An arginine stood at the heart of this site, flanked by a lysine and a second arginine where a loop runs into a strand. The target was a gammaproteobacterial tyrosyl-tRNA synthetase, possibly just one domain of it, and the binder was a nanobody.

Target sequence: MEAIALPHGLAIANLLKEAGLVASTSEALRMIKQGAVKCDGEKVEDTHAVPAAGSAIYQVGKRRIAKITLA

Starting nanobody: QVKLEESGGGLVQAGGSLRLSCAASERILDFYAVAWFRQAPGAEREFVAVIMLRVDLTYYADSVKGRFTISRDNAKVTVYLQMNNLKREDTAVYFCAVQNSLVVDLRPEAYDYWGQGTQVTVSS

This is the structural model for those sequences.
């Protein structure tokens, strides 16, 4: 099953940038603070989150969605 | 070359149901996402629903959530949009479109191939 593959251990802002969901980590942080980032339907509120290994669906605003696998 | 063809449109009374189909000539499962958009007279094309084919994930515009269901058949040829409890504001030309990107963008500009559209008219 094809998803965006990234290493685990990335902070959420870097994760979103590397996946292509945002253009910069500054945009990622702004979107999180605005409540516009979701992981598996749950709002991401911690700007310092480091998501665990595994797969999840990330959404930024009403514009972009991707499945990301962290390994 | 990808050819998309919508079908299933028509005239229906408010509260009624329709099922739209999007058939691809050969490669619908080679795309990461199939989406439905609609365009009402005098309006811009707006997002309705998307299915990410390889993970079977769906996402809906707020205006249709709970009433519309996007799905696909197991033969891997057709994507459906089941539209229940139709309202007059659902009247539009409905288009299917495909996107070949792991990051699914909900804007029309991000879609590579489009069908010709099928008219849905909801009357009172």
């Amino acid at each position: 099953m094809e998803a965006i593959a990234l290493p685990h251990g990335l902070a959420i802002a870097n994760l979103l940038k590397e996946a292509g969901l945002v253009a910069s980590t500054s945009e990622a942080l702004r979107m999180i603070k605005q409540g516009a980032v979701k992981c598996d339907g749950e709002k991401v509120e911690d700007t310092h989150a480091v998501p665990a290994a595994g797969s999840a669906i990330y959404q930024v605003g009403k514009r972009r969605i991707a499945k990301i696998t962290l390994a | 070359q990808v050819k998309l063809e919508e079908s299933g449109g028509g005239l229906v009374q408010a509260g009624g149901s329709l099922r739209l189909s999007c058939a691809a000539s050969e490669r619908i499962l080679d795309f990461y996402a199939v989406a439905w958009f609609r365009q009402a007279p005098g309006a811009e094309r707006e997002f309705v629903a998307v299915i990410m084919l390889r993970v079977d994930l769906t996402y809906y515009a707020d205006s249709v959530k709970g009433r519309f269901t996007i799905s696909r058949d197991n033969a891997k040829v057709t994507v459906y949009l089941q539209m229940n409890n139709l309202k007059r504001e659902d009247t539009a030309v409905y288009f299917c479109a495909v996107q070949n990107s792991l990051v699914v963008d909900l804007r029309p500009e991000a879609y590579d191939y489009w069908g010709q559209g099928t008219q849905v008219t909801v009357s009172s």

All structures and outcomes here came from computation, so they are plausible predictions that no experiment has checked. Numbering runs sequentially along each chain rather than following an antibody scheme.

That arginine was the target's R63. The binder's CDR3 lay along its strand, making backbone hydrogen bonds to R63 and I65, while CDR2 met the target's I57, Q59 and I65 through K67. Both loops also reached the target's N-terminus. Each trial made two swaps in the template, the best binder so far.

## Trial 1: R54V and L102V

With R54V and L102V, the predicted hold on the target was looser. In the template, R54 in CDR2 packed against the target's E2, and L102 in CDR3 against E2 and I4. The variant could not be placed with confidence. Valine may have been too short for those contacts, though the two swaps could not be separated.

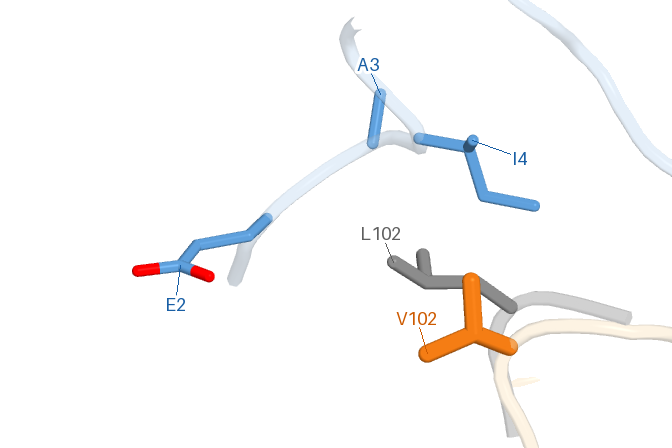
L102V beside the target's E2, A3 and I4, with the old side chain gray, the new one orange and target residues blue. Throughout, dashed lines are the polar contacts of just the one model drawn; only those that persist from model to model count as bonds in the text.

## Trial 2: L57K and L102F

L57K with L102F was predicted to destabilize binding severely. The binder's L57 had rested on the target's I57, a hydrophobic pairing that lysine would probably serve poorly, while phenylalanine brought a rigid ring to the N-terminal contact. No reliable pose emerged to distinguish these effects.

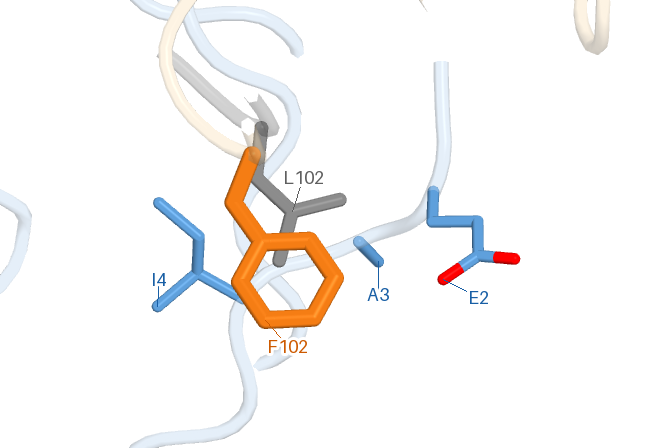
L102F with the target's E2, A3 and I4.

## Trial 3: V104T and D105T

Next came V104T and D105T, which sharply lowered the modelled affinity. The binder's V104 had hydrogen-bonded through its backbone to the target's I65, and D105 had just grazed R63 and R64. The new arrangement was uncertain, but putting a hydroxyl near I65 and removing an acid beside two arginines were both plausible costs.

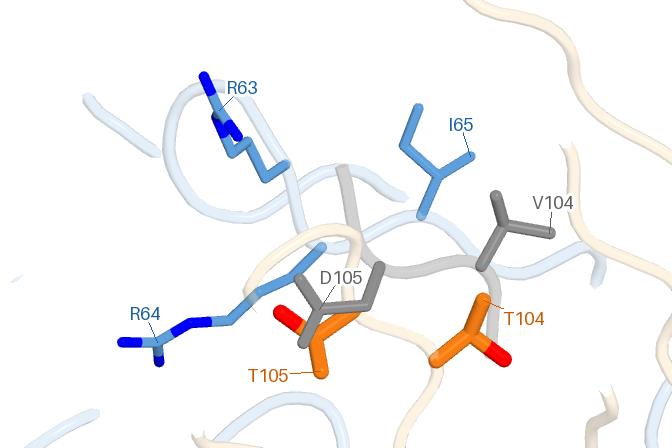
V104T and D105T with the target's R63, R64 and I65.

## Trial 4: L102P and D105N

Under L102P and D105N, predicted affinity went down steeply, and no trustworthy pose remained. Proline may have constrained CDR3 where leucine had met the target's E2 and I4. Asparagine kept roughly the shape of the binder's D105 without its charge, again raising the possibility that the charge mattered.

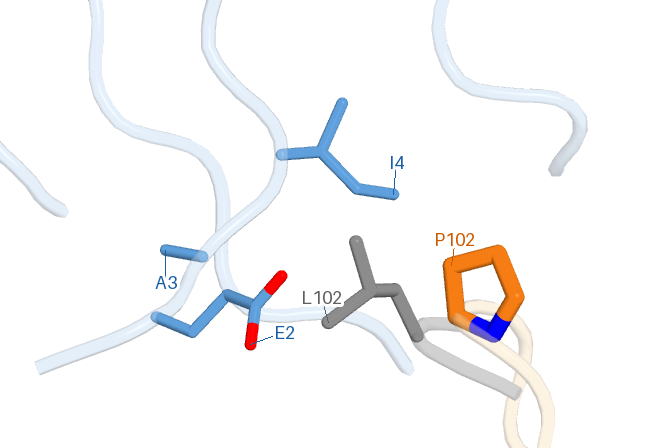
L102P overlaid on the template's pose, with the target's E2, A3 and I4.

## Trial 5: V104M and R107A

The V104M and R107A variant had a looser computed grip. The binder's R107 had packed on the target's R63 despite lying close to the positive charges of R63 and R64. Alanine would remove both repulsion and packing, while methionine lacks the beta branching that favors a strand at 104. Without a dependable pose, either explanation remained open.

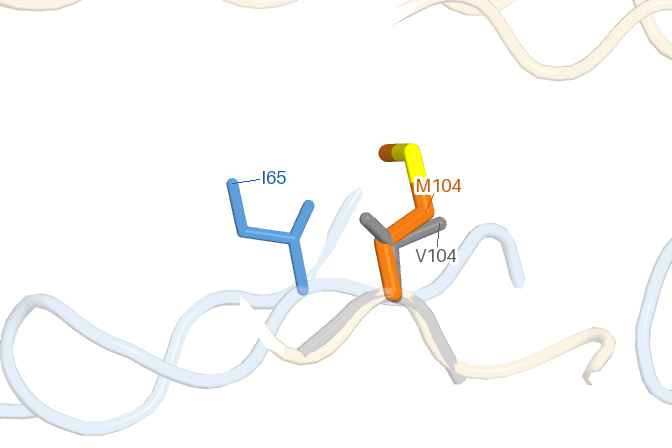
V104M with the target's I65.

## Trial 6: V55P and L106I

As a result of V55P and L106I, predicted affinity was lost. The binder's V55 had leaned on the target's K67, while L106 packed against K62, R63 and I65 and made the backbone bond to R63. The variant's placement was unclear. Proline may have distorted CDR2, or isoleucine's different branching may have spoiled the fit.

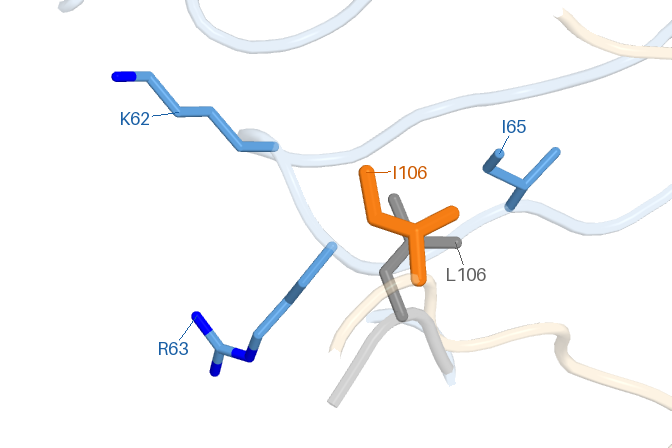
L106I with the target's K62, R63 and I65.

## Trial 7: V55M and L102Y

Combining V55M and L102Y loosened the modelled hold. Both swaps enlarged a binder side chain, one facing the target's K67 and the other E2 and I4. Crowding was conceivable, but there was no convincing pose in which to check it.

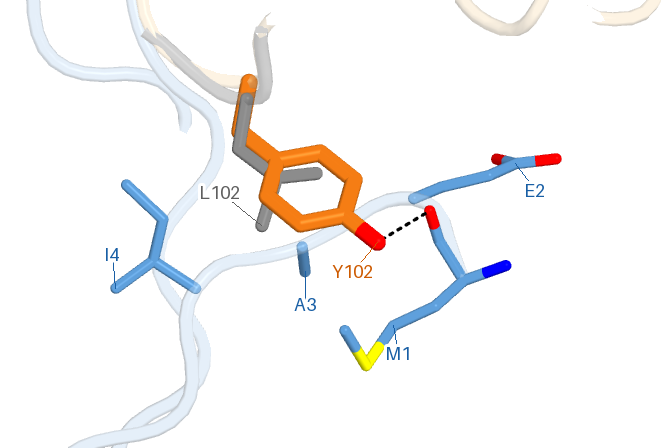
L102Y with the target's M1 through I4.

## Trial 8: L102V and L106Y

L102V with L106Y was computed to be destabilizing and left the pose unresolved. Valine shortened the binder's reach toward the target's E2 and I4. Tyrosine put a broad ring where leucine had fitted among K62, R63 and I65, perhaps disturbing the backbone pairing there.

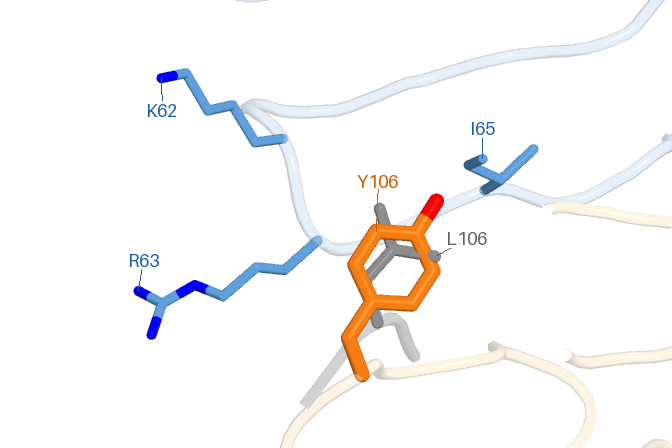
L106Y with the target's K62, R63 and I65.

## Trial 9: Y59R and L102Y

Y59R and L102Y together lowered the expected affinity. The binder's Y59 had hydrogen-bonded to the target's Q59 and packed on Q59 and I65, a double role that arginine might struggle to fill. However, the variant had no settled pose, and L102Y had already appeared in a weaker prediction.

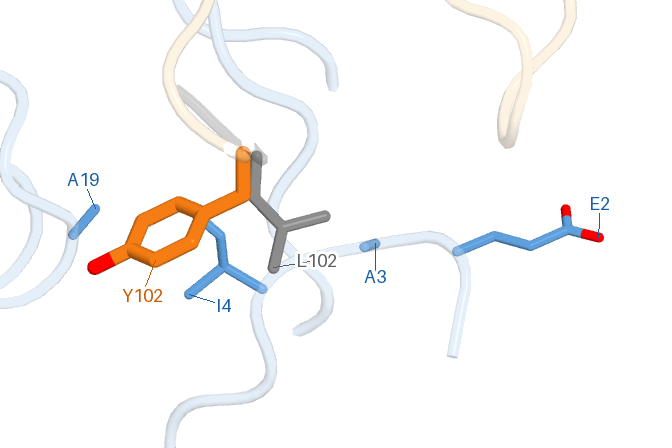
L102Y with the target's E2, A3, I4 and A19.

## Trial 10: V55H and D105S

Under V55H and D105S, computed affinity fell a long way. Histidine replaced the compact valine facing the target's K67, and serine removed the acid near R63 and R64. No new contacts could be trusted. Still, every replacement of the binder's D105 had accompanied a large drop, suggesting that its light contact understated its role.

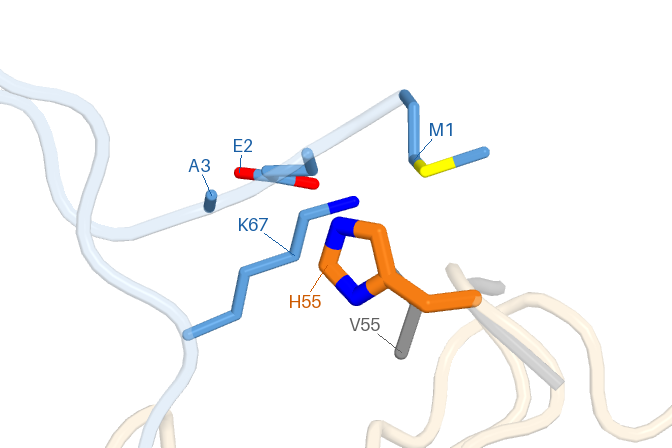
V55H superimposed on the template's pose, with the target's M1, E2, A3 and K67.

## Trial 11: R54S and L102R

The R54S and L102R variant gripped more tightly in the prediction. The binder's R54 had packed on the target's E2, whereas S54 hydrogen-bonded to the backbone of M1. At 102, packing shifted from E2 and I4 to M1 and I4.

A small hydroxyl suits an exposed backbone, and arginine's long aliphatic stem can lie against hydrophobic neighbors. The gain may therefore have come from a better fit around the target's N-terminus, though neither swap was tested alone. Both were carried into the new template.

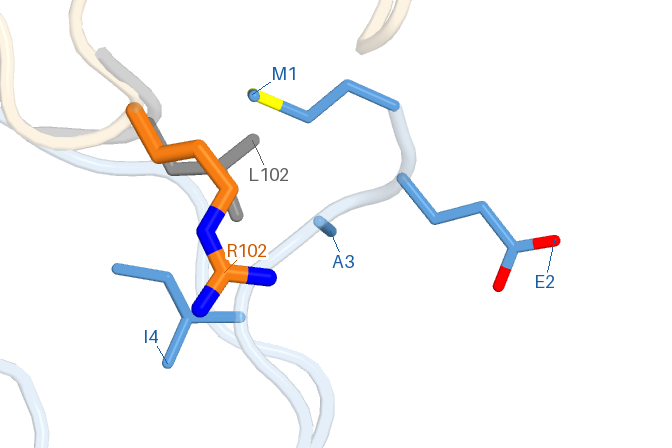
L102R with the target's M1 through I4.

## Trial 12: V55S and L106F

As a result of V55S and L106F, much of the predicted affinity was lost. In the new template, V55 packed on the target's E2, A3 and K67 and made a backbone hydrogen bond to K67, while L106 lay against R63 and I65. Serine offered less packing surface and phenylalanine more bulk, but the uncertain pose could not show which mattered.

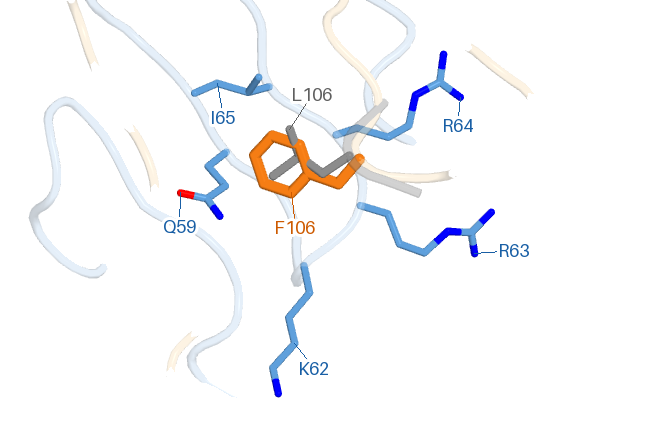
L106F with the target's Q59 and K62 through I65.

## Trial 13: V103S and R107K

V103S with R107K made the modelled hold far looser, with no credible placement. The binder's V103 had packed on the target's R64, and serine probably offered too little nonpolar surface for that job. Lysine kept the positive charge at 107 near the target's R63 but may have lost arginine's packing against it.

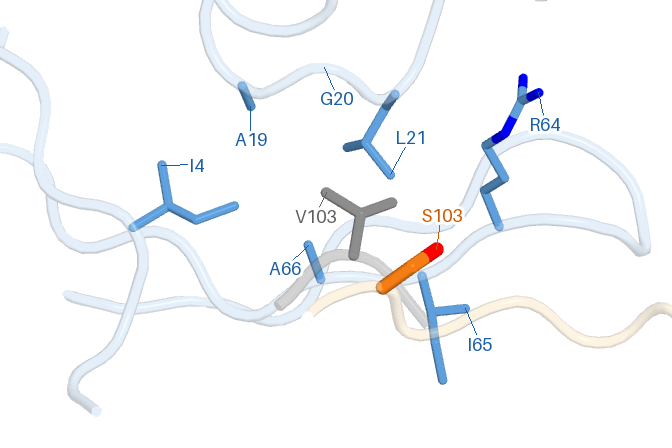
V103S laid onto the template's pose, with target residues including I4, G20, R64 and I65.

## Trial 14: F31W and L106E

F31W with L106E was predicted to be strongly destabilizing. F31 in the binder's CDR1 had only brushed the target's M1. Glutamate at 106 might seem a natural partner for the target's R63, but it replaced a leucine that also packed on I65. Lost hydrophobic contact was a reasonable guess, given no reliable pose.

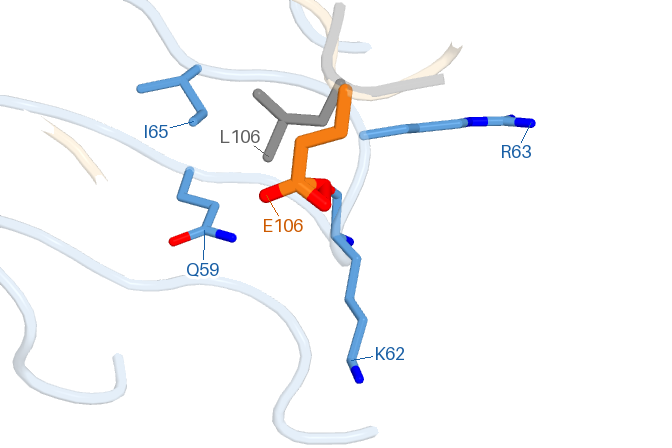
L106E with the target's Q59, K62, R63 and I65.

## Trial 15: V50Y and L106Y

V50Y and L106Y greatly lowered the computed affinity. The binder's V50 had made no consistent target contact, so a ring there may have crowded the binder's own loops. The pose was again indeterminate, and another replacement of L106, beside the target's R63 and I65, had coincided with a decline.

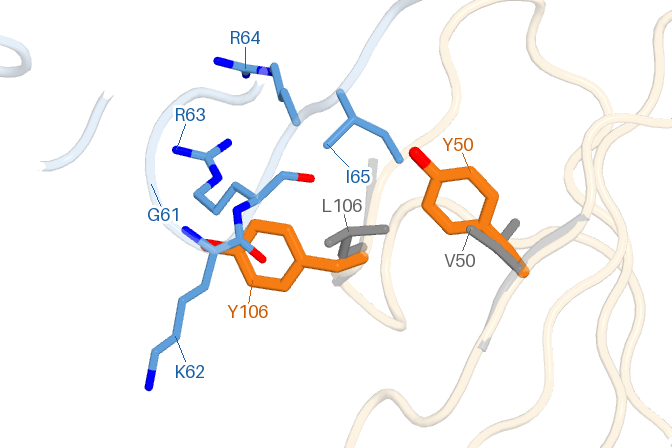
L106Y and V50Y overlaid on the template's pose, with the target's G61 through I65.

## Trial 16: F31S and A33N

Under F31S and A33N, predicted affinity held about steady. The binder's S31 skimmed the target's M1 as phenylalanine had, and position 33 had no lasting contact before or after. These CDR1 side chains apparently contributed little, and the template stayed unchanged.

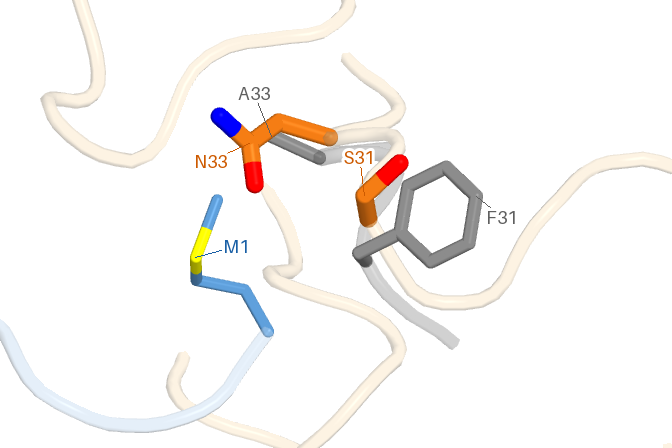
F31S and A33N with the target's M1.

## Trial 17: F31M and V55N

The F31M and V55N variant had a much looser predicted grip and no well-defined pose. Since the binder's position 31 had tolerated serine, suspicion fell mainly on V55N. A polar amide would be a poor substitute for valine against the target's A3 and the aliphatic parts of E2 and K67.

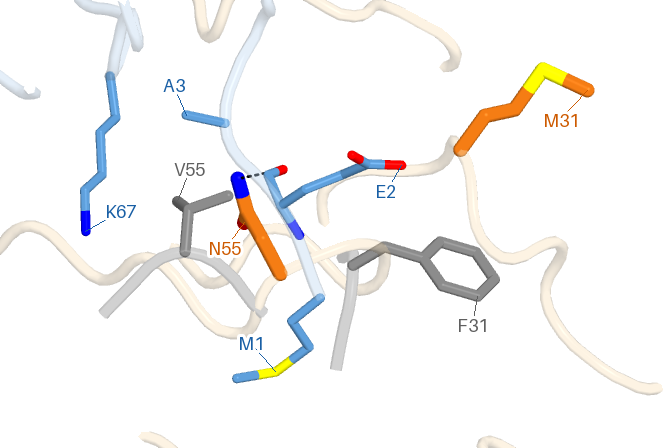
V55N and F31M with the target's M1, E2, A3 and K67.

## Trial 18: M52S and V104I

As a result of M52S and V104I, the binder gained substantially in predicted affinity. I104 kept the backbone bond to the target's I65 and added packing against it. Unlike threonine or methionine, isoleucine is both hydrophobic and beta-branched, which probably suited this strand pairing.

The binder's M52 had touched the target's A66 in the starting design, but had no steady contact in this template, and neither did S52. Elsewhere, the binder's L57 gained packing on A66 and L106 lost its packing on I65. The smaller serine may have let the loops settle, so the credit belonged to the pair, and both swaps were kept.

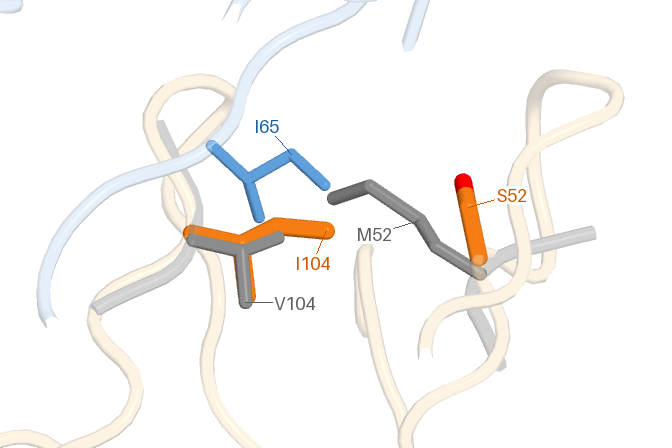
V104I and M52S with the target's I65.

## What this target wants

The best design carried M52S, R54S, L102R and V104I. It had a confidently modelled interface and was predicted to bind far better than the start.

Final nanobody: QVKLEESGGGLVQAGGSLRLSCAASERILDFYAVAWFRQAPGAEREFVAVISLSVDLTYYADSVKGRFTISRDNAKVTVYLQMNNLKREDTAVYFCAVQNSRVIDLRPEAYDYWGQGTQVTVSS

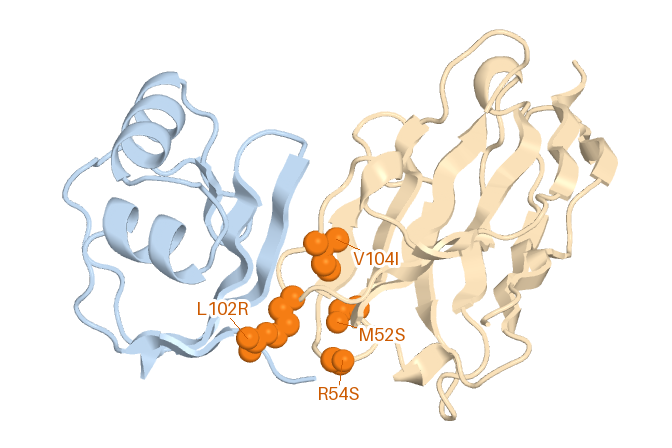
The final complex, with the target pale blue, the binder pale orange and side chains that differ from the start as orange spheres.

The predictions favored a CDR3 paired with the target's strand, through backbone bonds from 104 to I65 and from 106 to R63. Its preferred side chains were valine at 103 against G20 and R64, isoleucine at 104 against I65, and leucine at 106 against R63. Acids suited the basic patch: in the final model, the binder's D105 formed a salt bridge with R63, and its framework D62 another with K62. The binder's R107 still packed on R63 despite their shared charge.

In CDR2, the models favored compact hydrophobic residues at 55 and 57, covering the target's A3, I57, A66 and K67, with tyrosine at 59 against Q59 and I65. Around the target's M1, they favored serine at 54 together with arginine at 102, supported by the binder's Y32.

The predictions argued against removing the acid at 105, replacing V55 or L106, putting rings at 102, or making 103 and 104 polar. Because the swaps always came in pairs, those cautions are inferences, firmest where several different replacements pointed the same way.